# Fitting a minibinder to the helical face of a response regulator

The surface covered by the binder was a largely helical patch, with nonpolar side chains in the middle and charged ones around the edge. It belonged to a Chthonomonas response regulator containing a CheY-like receiver domain and a helix-turn-helix DNA-binding domain. All structures and binding outcomes described here were computed, and none was measured.

Target sequence: MAPVTILLADTDPVVRKCLRYAVEASGQEIKVMWEAQDGFEALHKIQQFKPDLAVVDYMLPRMNGLELARCLRNHGLQTRILVMGTFEAQQQAVLDAGADGFVTKSSGCEAIKAAVHRLVVLPTRPSEVIG

Starting binder, 63 residues: MEEVIKKIKEMAEAGEDPVELLFLAIRVWLEFKRIVKDKKLIKKYKKERLKLADYVVEVHEKQ

Modelled complex:
Amino acid sequence: MAPVTILLADTDPVVRKCLRYAVEASGQEIKVMWEAQDGFEALHKIQQFKPDLAVVDYMLPRMNGLELARCLRNHGLQTRILVMGTFEAQQQAVLDAGADGFVTKSSGCEAIKAAVHRLVVLPTRPSEVIG
Amino acid sequence: MEEVIKKIKEMAEAGEDPVELLFLAIRVWLEFKRIVKDKKLIKKYKKERLKLADYVVEVHEKQ
């Protein structure tokens, strides 16, 4: 079975290392294939490599997580996007922009792992159907 | 912050889950940046966090 591919976008290398370790430790069906440190780099790699899921920081330089989510929908890209924010108040705007999920970095390991797992186990691309 | 770094290293050596320790480090860092405005201290501990993250993973992988 081919692995589900993930792009991680966050300026904080500790966050990227943590998430890579967490998602890959649950088995070999999930693989972080690409990383990005700003929104332009993230968008470029999503367009080029078409990962199954992008896990992105809300506070990305050049193009923040909300703007990136909107951009993916405007380009019709099938990549799902989970935005990691700092405050719960960011959630509604992020979801309205087209993100498939939202979680805060402070919500804890299990919540973040669950959010990633929920999005990678879906067999279809719901954002393509619903918009 | 030095106290938290030392504790996380000790927990890693005791076999605690590296994912939990890395998330703890992230949560502590977010709170540190919210409270502390001294850019010299922020820069110092930004570098120390990278070393801590590497240590946590390294210790786990040697088990």
């Amino acid at each position: 079975m081919a692995p589900v591919t993930i792009l991680l976008a966050d300026t904080d290398p500790v966050v990227r290392k943590c998430l890579r370790y967490a998602v890959e430790a649950s088995g070999q069906e999930i693989k972080v294939m690409w990383e990005a440190q700003d929104g332009f780099e993230a968008l470029h790699k999503i367009q080029q490599f078409k990962p199954d899921l992008a896990v992105v920081d809300y506070m990305l330089p050049r193009m923040n997580g909300l703007e990136l989510a909107r951009c993916l929908r405007n380009h019709g890209l099938q990549t799902r996007i989970l935005v990691m924010g700092t405050f719960e108040a960011q959630q509604q705007a992020v979801l309205d922009a087209g993100a498939d999920g939202f979680v805060t970095k402070s919500s804890g390991c299990e919540a973040i792992k669950a959010a990633v797992h929920r999005l990678v186990v879906l067999p279809t691309r719901p954002s393509e159907v619903i918009g | 912050m030095e106290e938290v770094i030392k504790k996380i290293k000790e927990m890693a050596e005791a076999g605690e889950d590296p994912v939990e320790l890395l998330f703890l480090a992230i949560r502590v860092w977010l709170e540190f940046k919210r409270i502390v405005k001294d850019k010299k201290l922020i820069k110092k501990y930004k570098k120390e966090r990278l070393k801590l993250a590497d240590y946590v993973v390294e210790v786990h992988e040697k088990q």

From helix 2, the binder laid Val19, Leu22, Phe23 and Ile26 across a patch that included the target's Val15, Cys18, Leu19 and Cys109. From helix 3, its Arg49 and Asp54 formed salt bridges with the target's Asp12 and Lys17, respectively. Each trial edited the best design so far, called the template.

## Trial 1

Versus the template, a binder changing isoleucine 26 to phenylalanine and valine 57 to threonine was predicted to bind worse. Ile26 had rested on the target's Val14, Val15 and Cys18, and Val57 on its Lys17 and Tyr21. The variant could not be placed reliably. Either the larger ring or the new hydroxyl may have disturbed this packing.

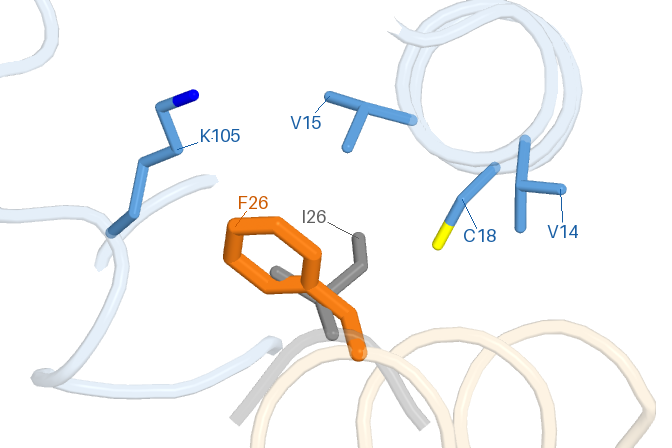
Isoleucine 26 to phenylalanine, with the old side chain gray, the new one orange, and target Val14, Val15, Cys18 and Lys105 blue. In every panel, a dashed line is a polar contact in that particular model; only those that persist from model to model count as bonds in the text.

## Trial 2

Changing leucine 22 to histidine and glutamate 61 to alanine was predicted to be detrimental to binding. Leu22 had covered the target's Cys18, whereas Glu61 only grazed its Tyr21. No dependable binding geometry emerged. A polar ring at a nonpolar contact seemed the likelier cause, although the edits were not separated.

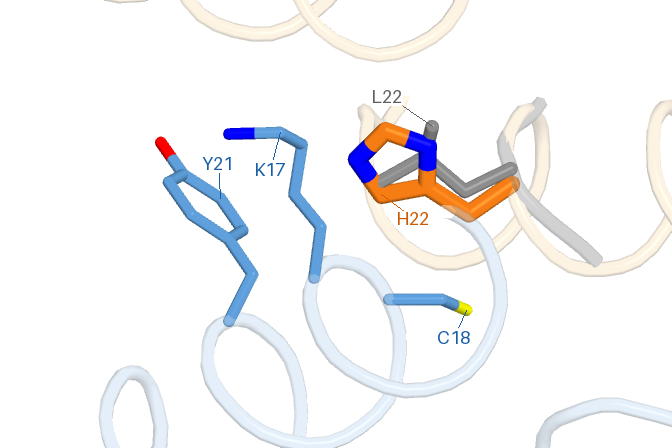
Leucine 22 to histidine, overlaid on the template's pose beside target Lys17, Cys18 and Tyr21.

## Trial 3

With the edits isoleucine 26 to proline and arginine 49 to lysine, the modelled grip on the target loosened. Ile26 had occupied the nonpolar patch, and Arg49 had paired with the target's Asp12 while touching its Val14. The new contacts remained uncertain. Lysine kept the charge, but proline lacks a backbone amide hydrogen and may have distorted helix 2.

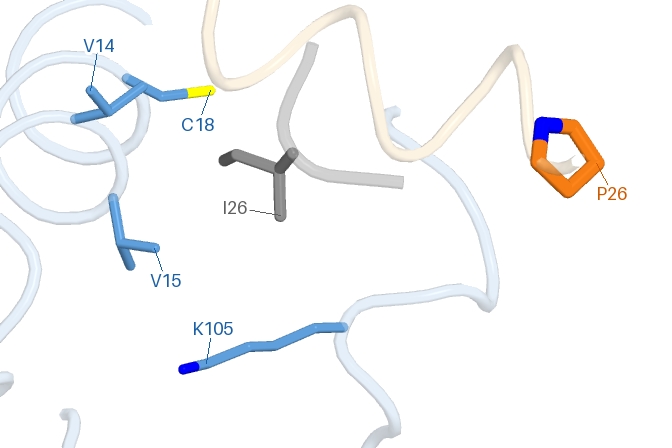
Isoleucine 26 to proline, overlaid on the template's pose beside target Val14, Val15, Cys18 and Lys105.

## Trial 4

Within the binder, changing aspartate 54 to tryptophan and histidine 60 to tryptophan decreased the predicted affinity. Asp54 had formed a salt bridge with the target's Lys17, and His60 had leaned on its Tyr21. The variant had no clear placement, so lost charge pairing and excess bulk both remained possible explanations.

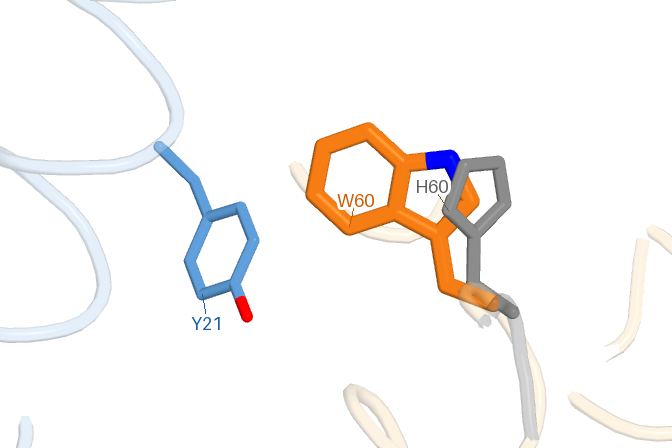
Histidine 60 to tryptophan, beside target Tyr21.

## Trial 5

Relative to the template, lysine 46 to glutamate made the computed interaction neither appreciably stronger nor weaker. Neither side chain held a lasting contact with the target from this helix 3 position, which probably explained why reversing the charge mattered so little. The starting design remained the template.

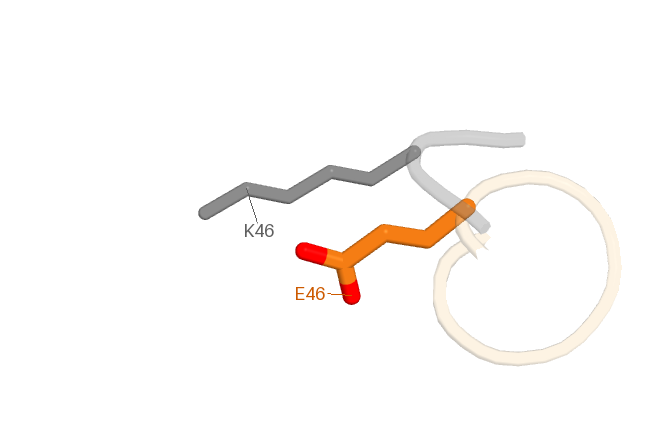
Lysine 46 to glutamate, with no target residue near enough to draw.

## Trial 6

The variant changing proline 18 to valine and arginine 49 to phenylalanine was predicted to bind far more tightly than the template. Position 49 gave up its salt bridge to the target's Asp12 but stayed against Val14, now with an aromatic ring. Position 18 went from brushing the target's Tyr21 to brushing its Ala25.

The binder also shifted. Its Val19 left target Tyr21 and gained target Ala25 and Lys113, while its Leu22 picked up that tyrosine. Its Phe23 and Ala53 lost target Cys18 and Val14, respectively. Phenylalanine may have suited its nonpolar neighbour better, and removing proline may have let helix 2 settle differently, but neither edit could be credited alone. Both were carried forward.

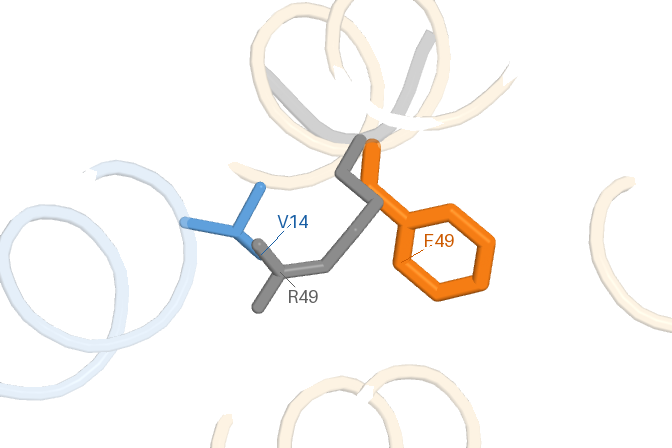
Arginine 49 to phenylalanine beside target Val14, with the old binder overlaid on the new pose.

## Trial 7

Versus the new template, the isoleucine 26 to threonine variant was expected to bind worse. In the shifted complex, Ile26 had reached the target's Val15, Cys18 and Leu19, of which threonine kept only Val15. Both side chains branch at the beta carbon, so the loss suggested that isoleucine's length and nonpolar character mattered here.

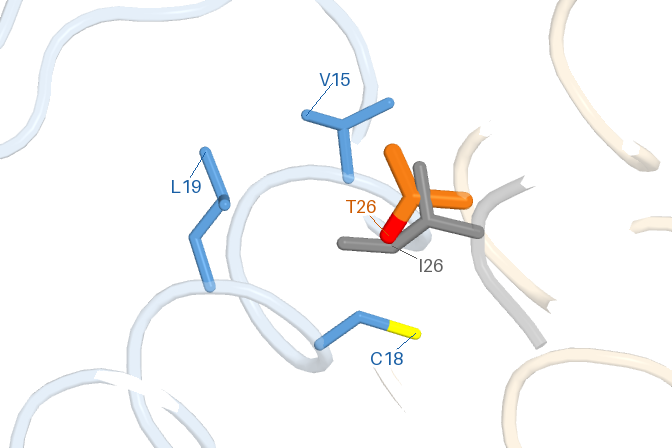
Isoleucine 26 to threonine, beside target Val15, Cys18 and Leu19.

## Trial 8

Changing leucine 30 to lysine and phenylalanine 49 to tryptophan was predicted to be highly detrimental to binding. The positions kept their respective contacts with the target's Val15 and Val14. However, Lys30 brought a positive charge near target Lys105, and the binder's Asp54 no longer packed against target Lys17. Charge repulsion and the larger ring could each have contributed.

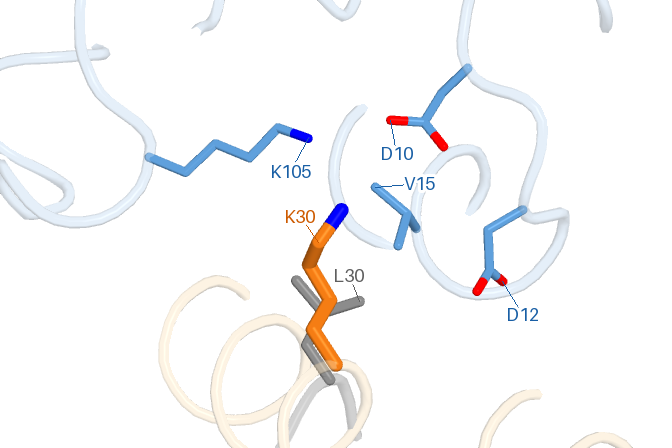
Leucine 30 to lysine, among target Asp10, Asp12, Val15 and Lys105.

## Trial 9

After the edits lysine 46 to tyrosine and alanine 53 to tryptophan, the computed grip loosened greatly. In this template, Lys46 touched the target's Pro13, and Ala53 sat against its Lys17 and Tyr21. The variant yielded no trustworthy complex. A tryptophan in place of a methyl group may have held helix 3 away, although the tyrosine could not be excluded as a cause.

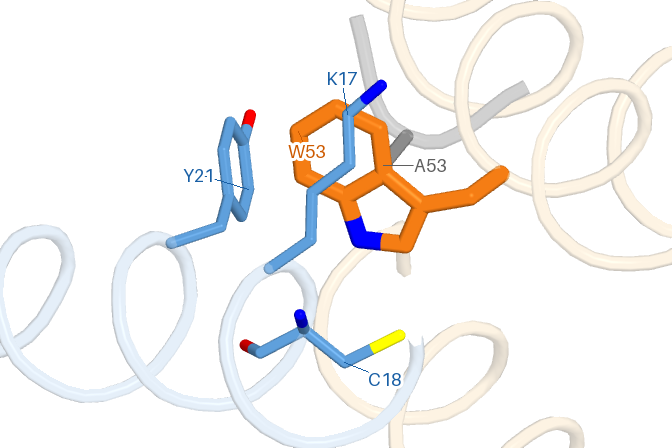
Alanine 53 to tryptophan, beside target Lys17, Cys18 and Tyr21.

## Trial 10

Within the binder, changing valine 19 to glutamine increased the predicted affinity. Val19, on helix 2, had touched the target's Ala22, Ala25, Cys109 and Lys113. Glutamine let go of Cys109, kept the others, and added hydrogen bonds to the backbone of Ala22 and to Lys113. Its methylene groups apparently preserved the packing while its amide reached polar partners that valine could not use. The edit joined the template.

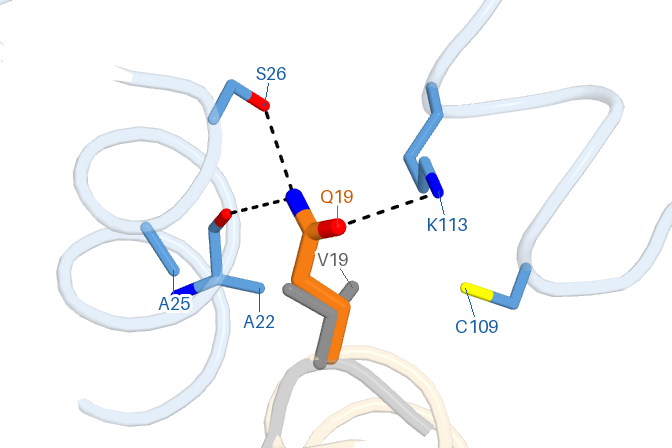
Valine 19 to glutamine, among target Ala22, Ala25, Ser26, Cys109 and Lys113.

## Trial 11

Relative to the template, leucine 22 to phenylalanine with isoleucine 26 to tryptophan made the modelled interaction much weaker. Position 22 retained the target's Cys18, Tyr21 and Ala22. Position 26 exchanged the target's Cys18 and Leu19 for its Val15, Met84, Lys105 and Ile112, and the binder's Leu30 lost target Val15. The indole may have displaced well-fitted packing despite its wider reach, but its effect was not isolated.

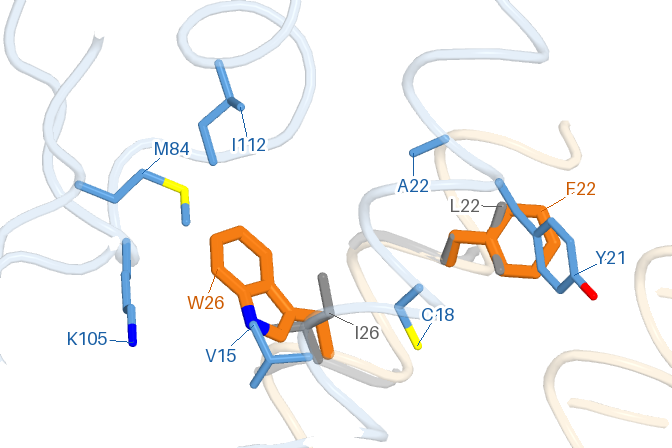
Isoleucine 26 to tryptophan and leucine 22 to phenylalanine, with target residues including Val15, Cys18, Tyr21 and Met84.

## Trial 12

The variant changing alanine 53 to leucine and aspartate 54 to glutamate was predicted to bind far less tightly than the template. Leu53 kept the target's Lys17 but traded its Tyr21 for Val14 and Cys18. Glu54 preserved the salt bridge to target Lys17, while losing the packing against it and the hydrogen bond to target Tyr21. On helix 2, binder Gln19 and Leu30 lost their packing against target Ala22 and Val15, suggesting that added bulk on helix 3 had unsettled both helices.

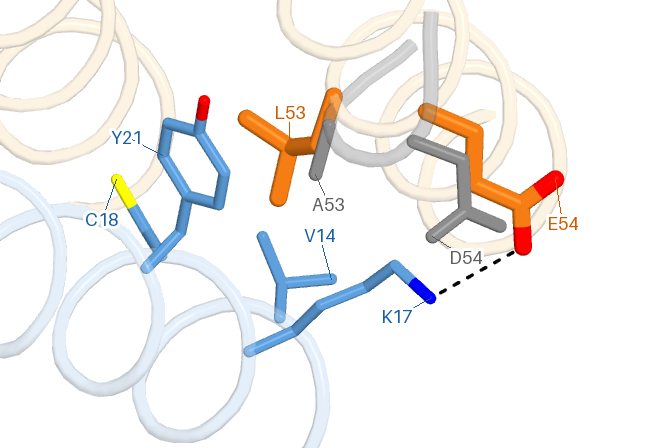
Alanine 53 to leucine and aspartate 54 to glutamate, beside target Val14, Lys17, Cys18 and Tyr21.

## Trial 13

Versus the template, the leucine 30 to glutamate variant was expected to bind about equally well. Leu30 had lain against the target's Val15 and Lys105. Glutamate lost the valine, stayed against the lysine and formed a salt bridge with it, but also approached the target's negatively charged Asp12. Gains and costs plausibly cancelled, and leucine was retained.

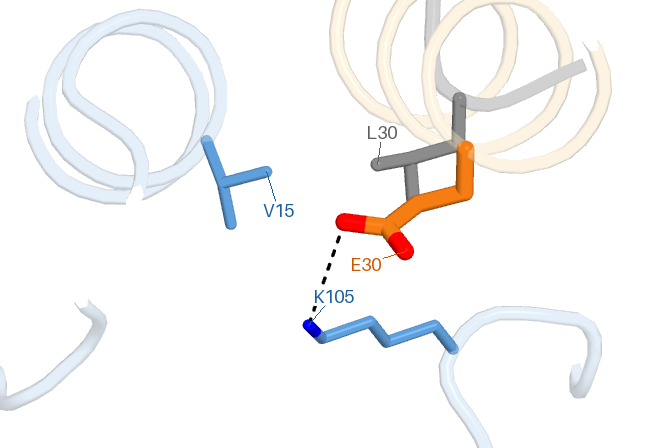
Leucine 30 to glutamate, beside target Val15 and Lys105.

## Trial 14

Lysine 46 to glutamate, now made on the current template, was predicted to be roughly neutral for binding. Both side chains touched the target's Pro13. Contact with an uncharged proline ring probably depended little on the charge at the side chain's tip. The template kept lysine.

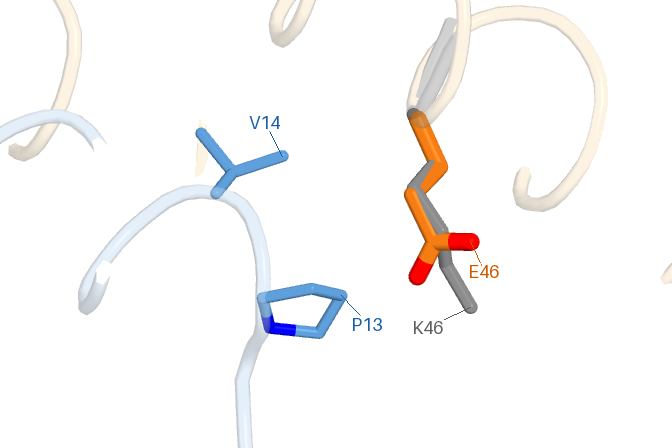
Lysine 46 to glutamate, beside target Pro13 and Val14.

## Trial 15

With the edits glutamate 2 to aspartate and arginine 27 to leucine, the modelled grip stayed about the same. Position 2, on helix 1, had no persistent target contact in either form. Arg27 had none either, whereas Leu27 met the target's Ser106. That small polar residue presumably offered leucine little nonpolar surface to bury. Neither edit was kept.

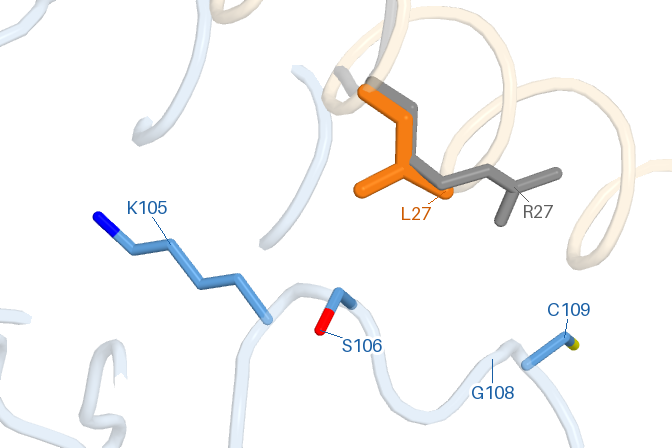
Arginine 27 to leucine, near target Lys105, Ser106, Gly108 and Cys109.

## Trial 16

Within the binder, changing leucine 50 to phenylalanine decreased the computed affinity. The ring kept leucine's contacts with the target's Val14 and Lys17 and added its Pro13. However, the binder's Asp54, one turn along helix 3, stopped packing against target Lys17. The added contact apparently did not repay the disturbance nearby.

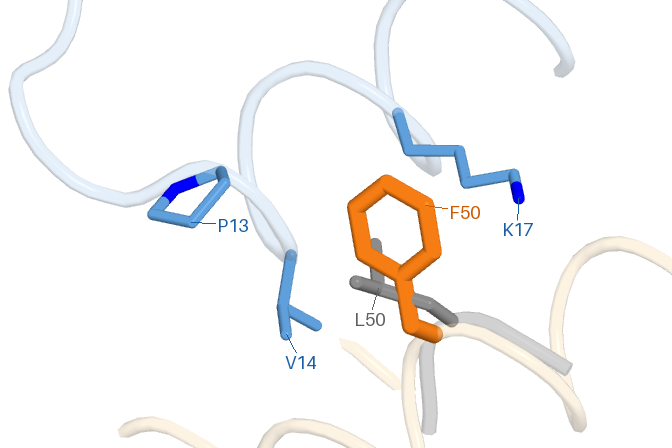
Leucine 50 to phenylalanine, beside target Pro13, Val14 and Lys17.

## Trial 17

Relative to the template, histidine 60 to aspartate with lysine 62 to arginine left the predicted interaction about as strong. His60 had touched the target's Tyr21 in the starting design, but by now neither position engaged the target consistently, before or after editing. This end of helix 3 seemed to contribute little, and the edits were not adopted.

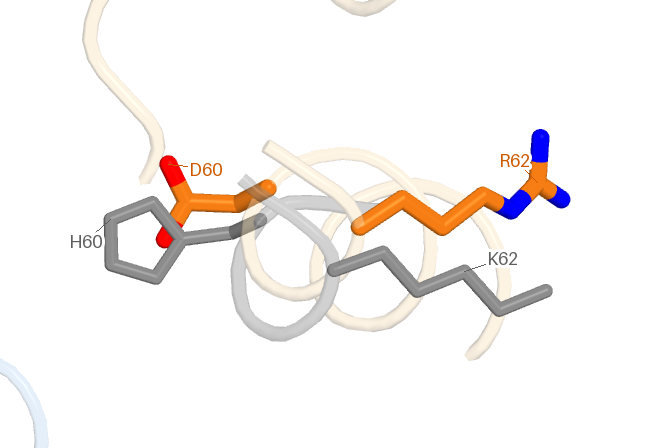
Histidine 60 to aspartate and lysine 62 to arginine, with no target residue near enough to draw.

## What the predictions favored

The best design was the template established in trial 10, carrying proline 18 to valine, valine 19 to glutamine and arginine 49 to phenylalanine. It was predicted to bind far better than the starting design, and its interface was modelled with confidence.

Final binder: MEEVIKKIKEMAEAGEDVQELLFLAIRVWLEFKRIVKDKKLIKKYKKEFLKLADYVVEVHEKQ

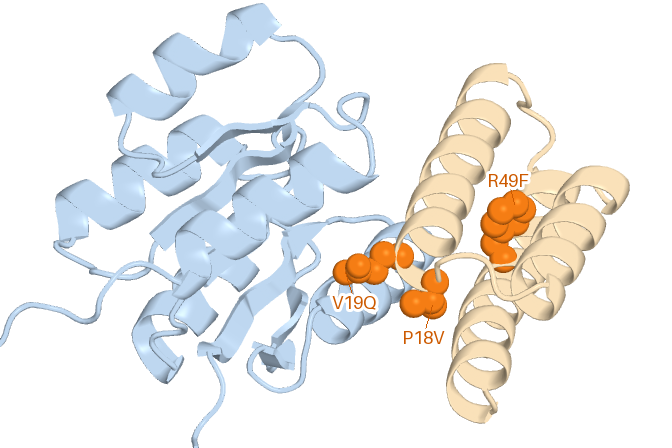
The final complex, with the target pale blue, the binder pale orange and the side chains that differ from the start as orange spheres.

On binder helix 2, the predictions favored a nonpolar core of Leu22, Phe23 and Ile26 over the target's Cys18, Leu19, Tyr21, Ala22, Cys109 and Ile112. Polar contacts flanked it. At one end, binder Gln19 hydrogen-bonded to target Ala22 and Lys113. At the other, binder Trp29 and Lys33 met target Asp12 through a hydrogen bond and a salt bridge. Positions 23, 29 and 33 were never varied, so their roles rested on modelled contacts alone.

On helix 3, the favored arrangement placed nonpolar Phe49 and Leu50 against target Val14, small Ala53 and short, acidic Asp54 against target Lys17 and Tyr21, and Val57 against the same tyrosine. Binder positions 30 and 46 accepted glutamate, and the changes tried at 2, 27, 60 and 62 made little predicted difference.

Single edits argued against a smaller, polar residue at binder position 26 and an aromatic ring at 50. Paired edits cautioned, less decisively, against proline or aromatic residues at 26, rings at 22, added bulk at 53 and 54, and a positive charge at 30 beside the target's Lys105. Overall, the predictions favored closely fitted nonpolar side chains in the centre and well-matched polar groups at the rim.